# Reading a Strand-Rich Face: Designing a Minibinder for Imm1

Our target is an Imm1-family immunity protein from Paracoccaceae, and the site we want to cover is a mixed one. Much of it is strand, with exposed backbone that can pair with a binder's strand. Around that backbone sit greasy side chains, several histidines, small polar groups and a few charges. A binder has to bury grease without stranding polar groups, and meet charge with opposite charge. How should 73 residues divide that work?

Everything here, structures and outcomes alike, is computed; nobody has measured any of it, so real binding remains unknown.

Target sequence: MLETIEEKMSTQVTISESQTPLACSTVEEVMEALSQAAADADAAERPNIVHITSIAEDTLSVVVGANSLSNLAFQYAHGDPPYYSSRGISHADKPFLVAYSLAKHHTEIPQRYVIPVSDALKAVRQFLETNKLPTCVQWSEV

Starting binder sequence: MRRYRLRFGDREVEVDSSSPDAPRVTTSDDRIVVRLPNGEFVTTLTFDKDGREVTATDFMGLVRARDVRADDQ

This is the structural model for those sequences.
């Protein structure tokens, strides 16, 4: 007997200003959700955070709506250390990338952890394909 | 992980943080602002004093906050 629930072990996409996760079955659905979230964040002039939780329940978090810039954070399903942030090529703290989550909550991200959005999106695709920490960007344990 | 209980009048907020540095709390007439160092990041949580928020999770999931609220809602 096939278990119909198995179609539901899908990628969960949570836009920080929404509390309802979107269930996505394909990489294309996730990328479309990210594109829409970026457009919404740009219209609001507030970079926002999208959490992508894989079927392995690890989470990759992506800043959207910051023009050509982004940041990634990675967290294992168990929720304990280690925690990772993408690492860019800048050595500077400022300017911070300010990314918003629910309501007025926000995080100030030092410039040295900021990466091009194109690199962030490539890492998202790799994460969705492998369910593991992407290897196409550099990481710092934070 | 450290757990902090932050008290503001008749409201209480519980914050779990992975940072060894203590949160800094600023209280104004209508809000409570909690500034959390989180490694080399700073996360700012903002709660209205009327207690409408129940939980909050920061950008990286490293800091989790919830309103433990007194028995009055």

In the starting model, binder strand 5 runs along the target's 105–108 stretch. Binder Val42 and Thr44 pair backbone to backbone with target Glu108 and His106. Binder Glu40 forms a salt bridge with target Arg112, and binder Phe41 and Phe59 cover greasy ground around target Ile109. This is our first current lead.

## 1. Positions 43, 45, 57 and 59

Honestly, the p.Thr43Trp, p.Leu45Tyr, p.Thr57Glu, p.Phe59Trp mutant looks like a big step backward in the predictions. In the current lead, binder Thr43 hydrogen-bonds to target Thr107, Leu45 packs against target His105, and Phe59 covers target Ile49, Thr107 and Ile109. Thr57 makes only slight contact with target Ser101. With all four swaps, the model can't place the binder with confidence, so there are no new contacts to trust. Added bulk on a packed face may be part of the trouble, but we can't say which swap matters. The lead stays.

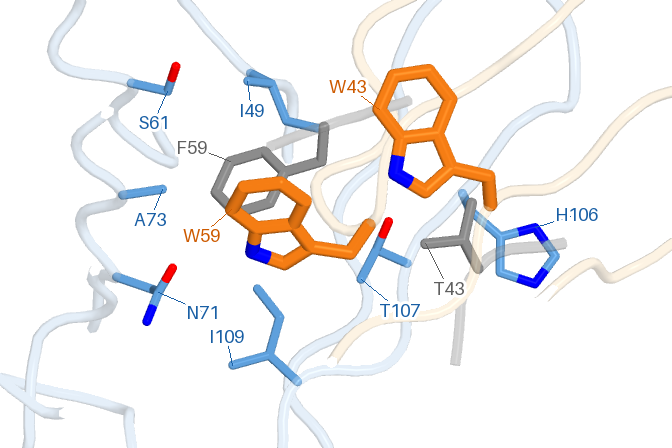
Binder swaps p.Phe59Trp and p.Thr43Trp laid onto the earlier design's pose, with old side chains in gray, new ones in orange and target residues, including Ile49, Thr107 and Ile109, in blue. Each close-up shows one of several predicted models, with close polar atoms joined by dashes; some don't hold up in repeat predictions, and the text doesn't count them.

## 2. Positions 40, 46, 60 and 61

p.Glu40Lys, p.Thr46Ile, p.Met60Phe, p.Gly61Ala leaves the binder a much weaker binder, by prediction. Binder Glu40 had been paired with target Arg112 and hydrogen-bonded to target Tyr113. Lysine puts positive charge near positive charge, which is a plausible contributor. Thr46 had packed on target Lys104, Met60 on target Ala73, and Gly61 had grazed target Gln75. The new pose is too uncertain to read, and the four effects can't be separated. We keep the starting design.

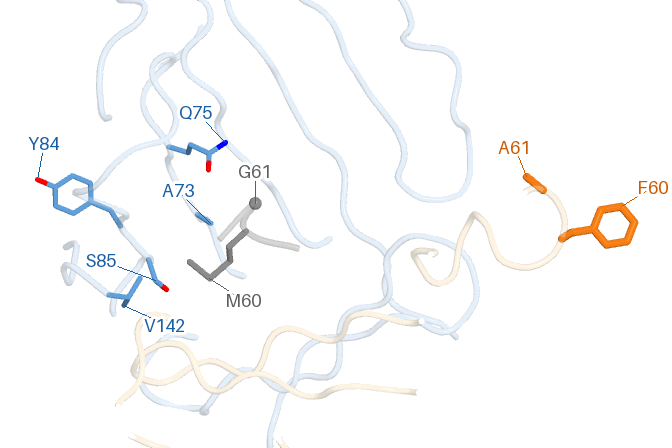
Binder swaps p.Met60Phe and p.Gly61Ala laid onto the earlier design's pose, near target Ala73, Gln75 and Tyr84.

## 3. Position 56

With p.Ala56Ile, the binder likely ranks below the current lead as a binder. This is a single swap in a loop, so the predicted loss belongs to it. Binder Ala56 packs against target His105; isoleucine gives that up and makes only glancing contact with target Leu102. Perhaps the larger, branched side chain fits poorly where the small one sat. The lead is unchanged.

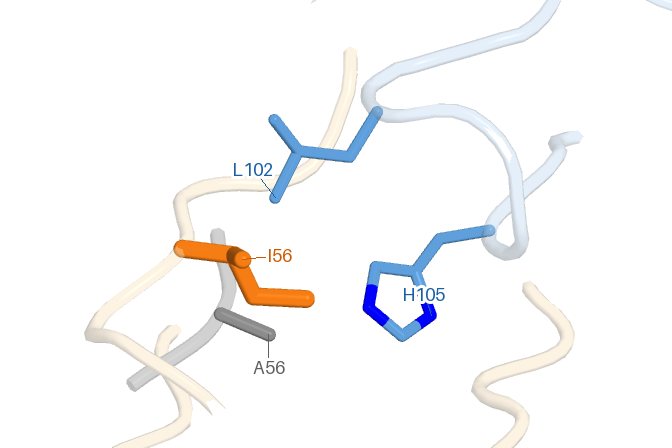
Binder swap p.Ala56Ile beside target Leu102 and His105.

## 4. Position 64

If I had to sum up p.Arg64Phe in a word, it'd be worse, as the model sees it. Binder Arg64, on strand 7, only brushes target Gln75 in the lead. With phenylalanine, the pose is no longer confident. One possible reason is that a greasy ring is a poor partner for a polar glutamine, though so light a starting contact doesn't fully explain the loss. Again, we carry nothing forward.

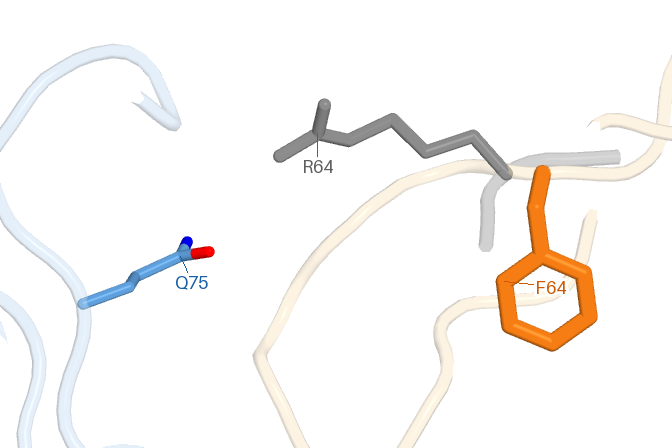
Binder swap p.Arg64Phe near target Gln75.

## 5. Position 41

The effect of p.Phe41Glu on binding, judged against the current lead, is a large predicted reduction. Binder Phe41 sits on strand 5 and packs against target Ser85, Thr107, Ile109, Pro110, Tyr113 and Val142. Glutamate leaves no confident pose. Here the inference is fairly comfortable: a charged side chain is a poor replacement for an aromatic ring in a largely greasy pocket. The lead holds.

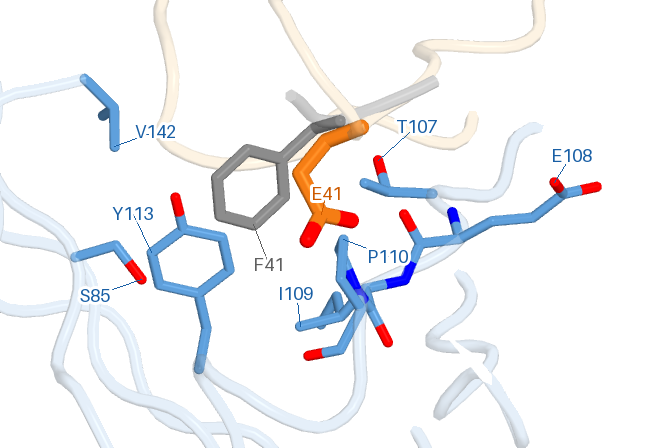
Binder swap p.Phe41Glu laid onto the earlier design's pose, with target Ile109, Pro110, Tyr113 and Val142 among the residues drawn.

## 6. Positions 35, 43, 56 and 61

The p.Arg35Pro, p.Thr43Glu, p.Ala56Tyr, p.Gly61Thr variant of this binder is a much weaker binder than the current lead, according to the model. Binder Arg35 had lightly touched target Glu108, Thr43 had its hydrogen bond to target Thr107, Ala56 its packing on target His105, and Gly61 a light touch on target Gln75. None of the replacement contacts can be read with confidence. Proline within strand 4 could disturb the strand, since it lacks a backbone NH, but three other swaps came with it. We go back to the lead.

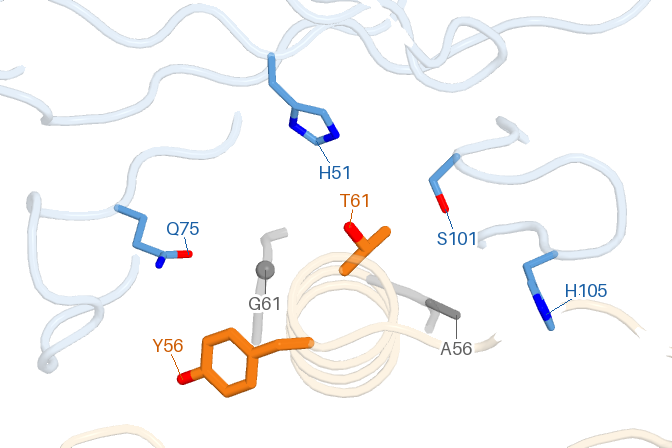
Binder swaps p.Gly61Thr and p.Ala56Tyr near target His51, Gln75, Ser101 and His105.

## 7. Positions 32, 46, 58 and 62

Honestly, the p.Ile32Leu, p.Thr46Val, p.Asp58Arg, p.Leu62Phe mutant looks like an improvement, in prediction. Binder Asp58 had only grazed target His51; Arg58 now packs on target Gln75. Val46 keeps both the packing on target Lys104 and the backbone hydrogen bond to target His105. Position 32 makes no steady contact before or after. Phe62 actually loses the packing Leu62 had on target Tyr83, while unchanged binder Phe47 gains packing on target His105. Arginine's longer reach may help, but the credit stays shared. All four swaps go into the new current lead.

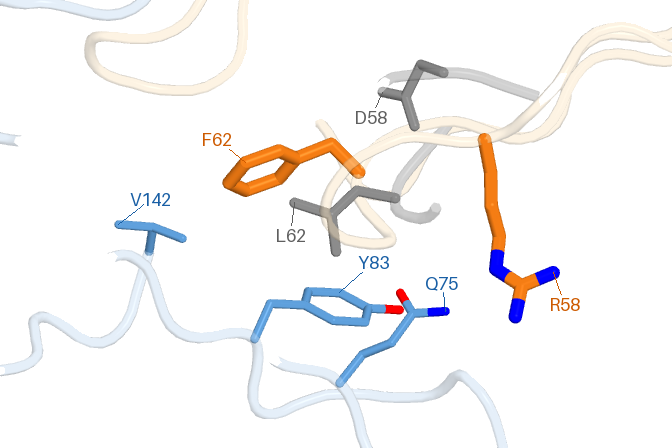
Binder swaps p.Asp58Arg and p.Leu62Phe near target Gln75, Tyr83 and Val142.

## 8. Positions 18, 46, 53 and 64

p.Ser18Lys, p.Val46Pro, p.Glu53Gly, p.Arg64His leaves the binder a far weaker binder, as modelled. In the lead, binder Val46 hydrogen-bonds through its backbone to target His105 and packs on target Lys104. Proline has no backbone NH and is generally awkward in a strand, so it is a reasonable suspect. But loop residue Glu53 also packed on target Leu102, Ser18 brushed target Tyr83, and all four changed together. The resulting pose isn't confident. The lead remains the design from the previous round.

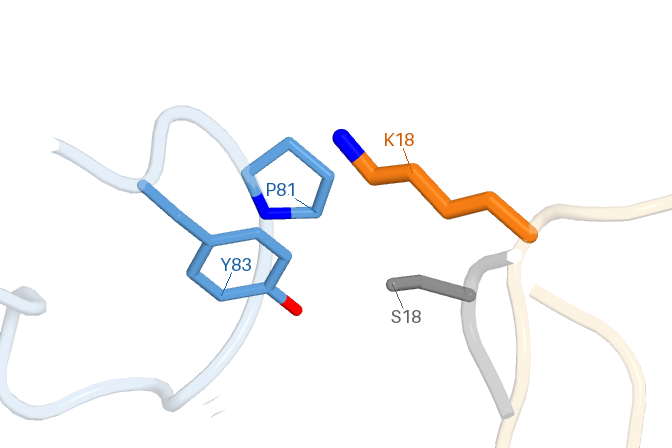
Binder swap p.Ser18Lys laid onto the earlier design's pose, near target Pro81 and Tyr83.

## 9. Positions 38, 42, 48 and 53

With p.Asn38His, p.Val42Leu, p.Asp48Glu, p.Glu53Leu, the binder likely ranks above the current lead as a binder. Binder His38 now packs on target Tyr83 and hydrogen-bonds to the backbone of target Val142, where Asn38 had no steady contact. Leu42 keeps the backbone pairing with target Glu108, and Glu48 keeps the salt bridge to target Lys104. Leu53 loses Glu53's packing on target Leu102. Elsewhere, binder Arg58 gains a backbone hydrogen bond to target His51, and Met60 packs on target Thr107. A ring that can also hydrogen-bond may suit position 38, but no swap is isolated. All four are carried forward.

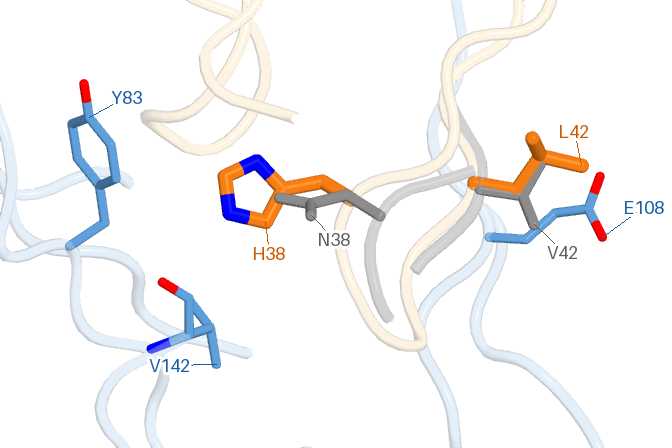
Binder swaps p.Val42Leu and p.Asn38His near target Tyr83, Glu108 and Val142.

## 10. Positions 26, 29, 53 and 58

If I had to sum up p.Thr26Arg, p.Asp29Glu, p.Leu53Asp, p.Arg58Ala in a word, it'd be worse, and by a wide predicted margin. Three of these positions, 26, 29 and 53, have no steady target contact in the lead. Binder Arg58 does: it packs on target Gln75 and hydrogen-bonds through its backbone to target His51. Alanine is too short to replace arginine's side-chain packing, which may contribute. The pose is uncertain, though, and the swaps remain entangled. The lead stays put.

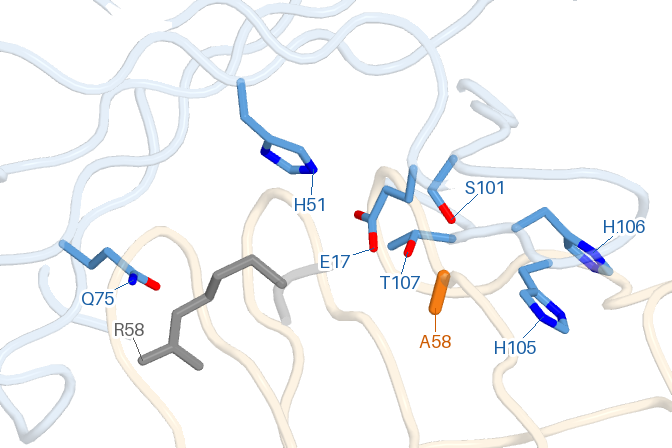
Binder swap p.Arg58Ala laid onto the earlier design's pose, with target His51, Gln75 and Ser101 among the residues drawn.

## 11. Position 61

The effect of p.Gly61Pro on binding, judged against the current lead, is a predicted improvement. This one stands alone, so the credit is clean. Binder Gly61, in a loop, only skimmed target Gln75 and Tyr83. Pro61 packs on both and on target Ala73, while binder Arg58 gains packing on target His51. The likely reason is simple: proline offers a side-chain surface that glycine lacks. It becomes the new current lead.

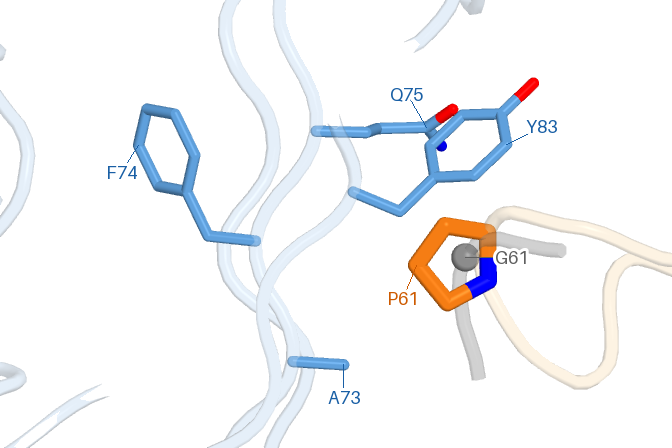
Binder swap p.Gly61Pro near target Ala73, Phe74, Gln75 and Tyr83.

## 12. Position 47

The p.Phe47Asn variant of this binder is a much weaker binder than the current lead, in the model's estimate. Binder Phe47, on strand 5, packs on target His105. Asparagine is smaller and polar, with no aromatic ring to lay against that histidine, and the confident pose disappears. As a single swap, it points directly at Phe47. The lead is kept.

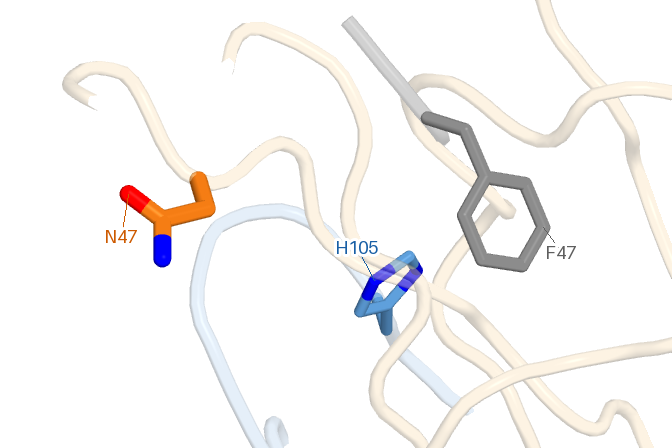
Binder swap p.Phe47Asn laid onto the earlier design's pose, near target His105.

## 13. Position 59

Honestly, the p.Phe59Leu mutant looks like a large step backward, at least computationally. In this lead, binder Phe59 packs on target Ser101 and His105. Leucine is still greasy, yet the model loses its confident pose. So greasiness alone doesn't seem to be enough; the loss of the aromatic ring is a fair suspect. We return to the lead.

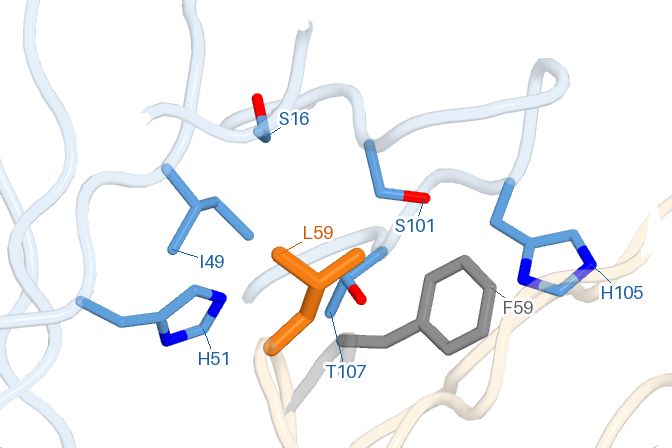
Binder swap p.Phe59Leu, with target Ile49, Ser101, His105 and Thr107 among the residues drawn.

## 14. Positions 18, 41, 42 and 60

p.Ser18Leu, p.Phe41Leu, p.Leu42Thr, p.Met60Gln leaves the binder a far weaker binder, by prediction. Binder Phe41 packs on target Ile109, Pro110, Tyr113 and Val142; Leu42 on target Glu108; Met60 on target Thr107. Ser18 merely brushes target Tyr83. Three of the swaps trim or polarize greasy side chains, which may cost packing. With no confident pose, we can't divide the blame. The lead stands.

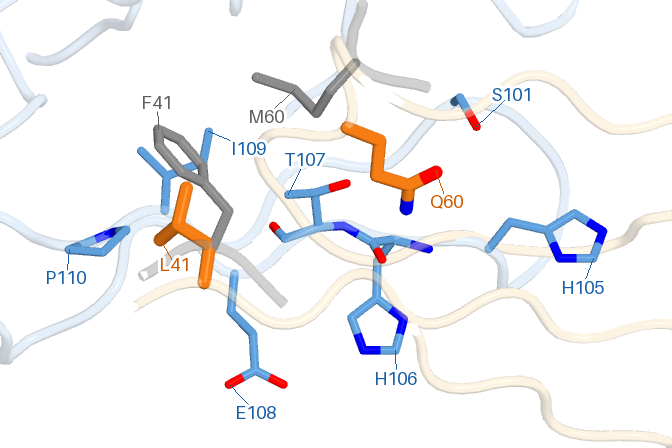
Binder swaps p.Phe41Leu and p.Met60Gln laid onto the earlier design's pose, with target Thr107, Ile109 and Pro110 among the residues drawn.

## 15. Positions 38, 58, 59 and 62

With p.His38Asn, p.Arg58Glu, p.Phe59Tyr, p.Phe62Tyr, the binder likely ranks far below the current lead as a binder. Binder Arg58 packs on target His51 and hydrogen-bonds to target Thr59, besides its backbone bond to His51. Phe59 packs on target Ser101 and His105, and Phe62 on target Tyr83 and Val142; His38 only grazes Val142. Reversing the charge at 58 could hurt, as could adding hydroxyls to two packed rings. The pose is unclear and the swaps are inseparable. No change to the lead.

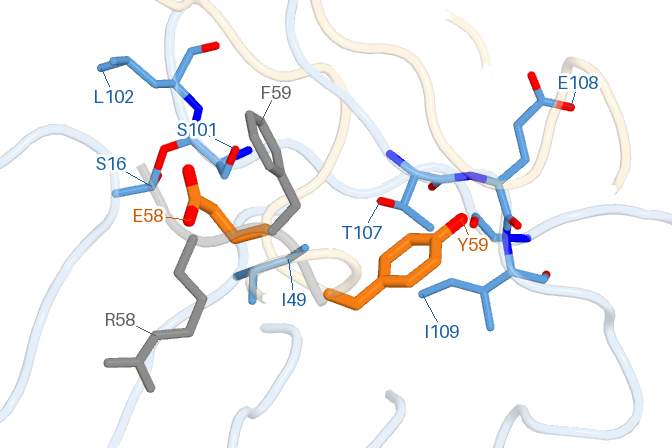
Binder swaps p.Phe59Tyr and p.Arg58Glu laid onto the earlier design's pose, with target Ile49, Ser101 and Thr107 among the residues drawn.

## 16. Positions 18, 40, 42 and 43

If I had to sum up p.Ser18Asn, p.Glu40Leu, p.Leu42His, p.Thr43Val in a word, it'd be worse, again by a large predicted margin. Leucine at binder position 40 can't form the salt bridge to target Arg112, and valine at 43 can't make the side-chain hydrogen bond to target Thr107. Those losses are likely contributors, but Leu42's packing on target Glu108 is also at stake, and the model offers no confident pose. The lead survives.

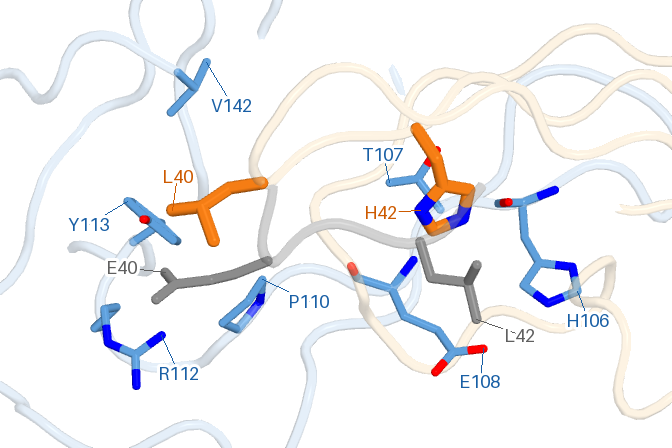
Binder swaps p.Glu40Leu and p.Leu42His laid onto the earlier design's pose, with target Glu108, Arg112 and Tyr113 among the residues drawn.

## What this target wants

The overall best is the design that took p.Gly61Pro on top of the two earlier sets of four swaps. It is predicted to be far better than the starting binder.

Final binder sequence: MRRYRLRFGDREVEVDSSSPDAPRVTTSDDRLVVRLPHGEFLTTLVFEKDGRLVTATRFMPFVRARDVRADDQ

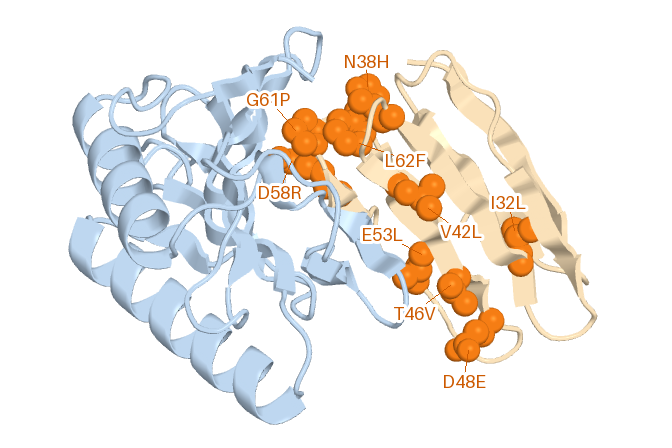
The whole final complex, with the target in pale blue, the binder in pale orange and the side chains that differ from the start as orange spheres.

The predictions favor aromatic rings at binder positions 41, 47 and 59. Glutamate at 41, asparagine at 47 and leucine at 59 each fail badly alone. Tryptophan and tyrosine at 59 appear only in losing groups, so phenylalanine is the safest choice there, not a proven requirement.

Strand 5 should keep its backbone pairing with target Glu108 and His106. Acidic side chains at binder 40 and 48 suit target Arg112 and Lys104, and Thr43 suits target Thr107. Leu42 and Val46 sit comfortably in the best design. The support at 40, 42, 43 and 46 comes from grouped swaps, so hold it loosely.

At the edges, proline at 61 has clean support, alanine at 56 is favored over isoleucine, and arginine at 64 over phenylalanine. Arginine at 58 and histidine at 38 look promising, but neither was tested alone.

What should you avoid? The predictions argue against charge in the greasy pocket around 41 and against shrinking the rings at 47 and 59. More tentatively, they caution against proline within the strands and against losing the negative charge at 40.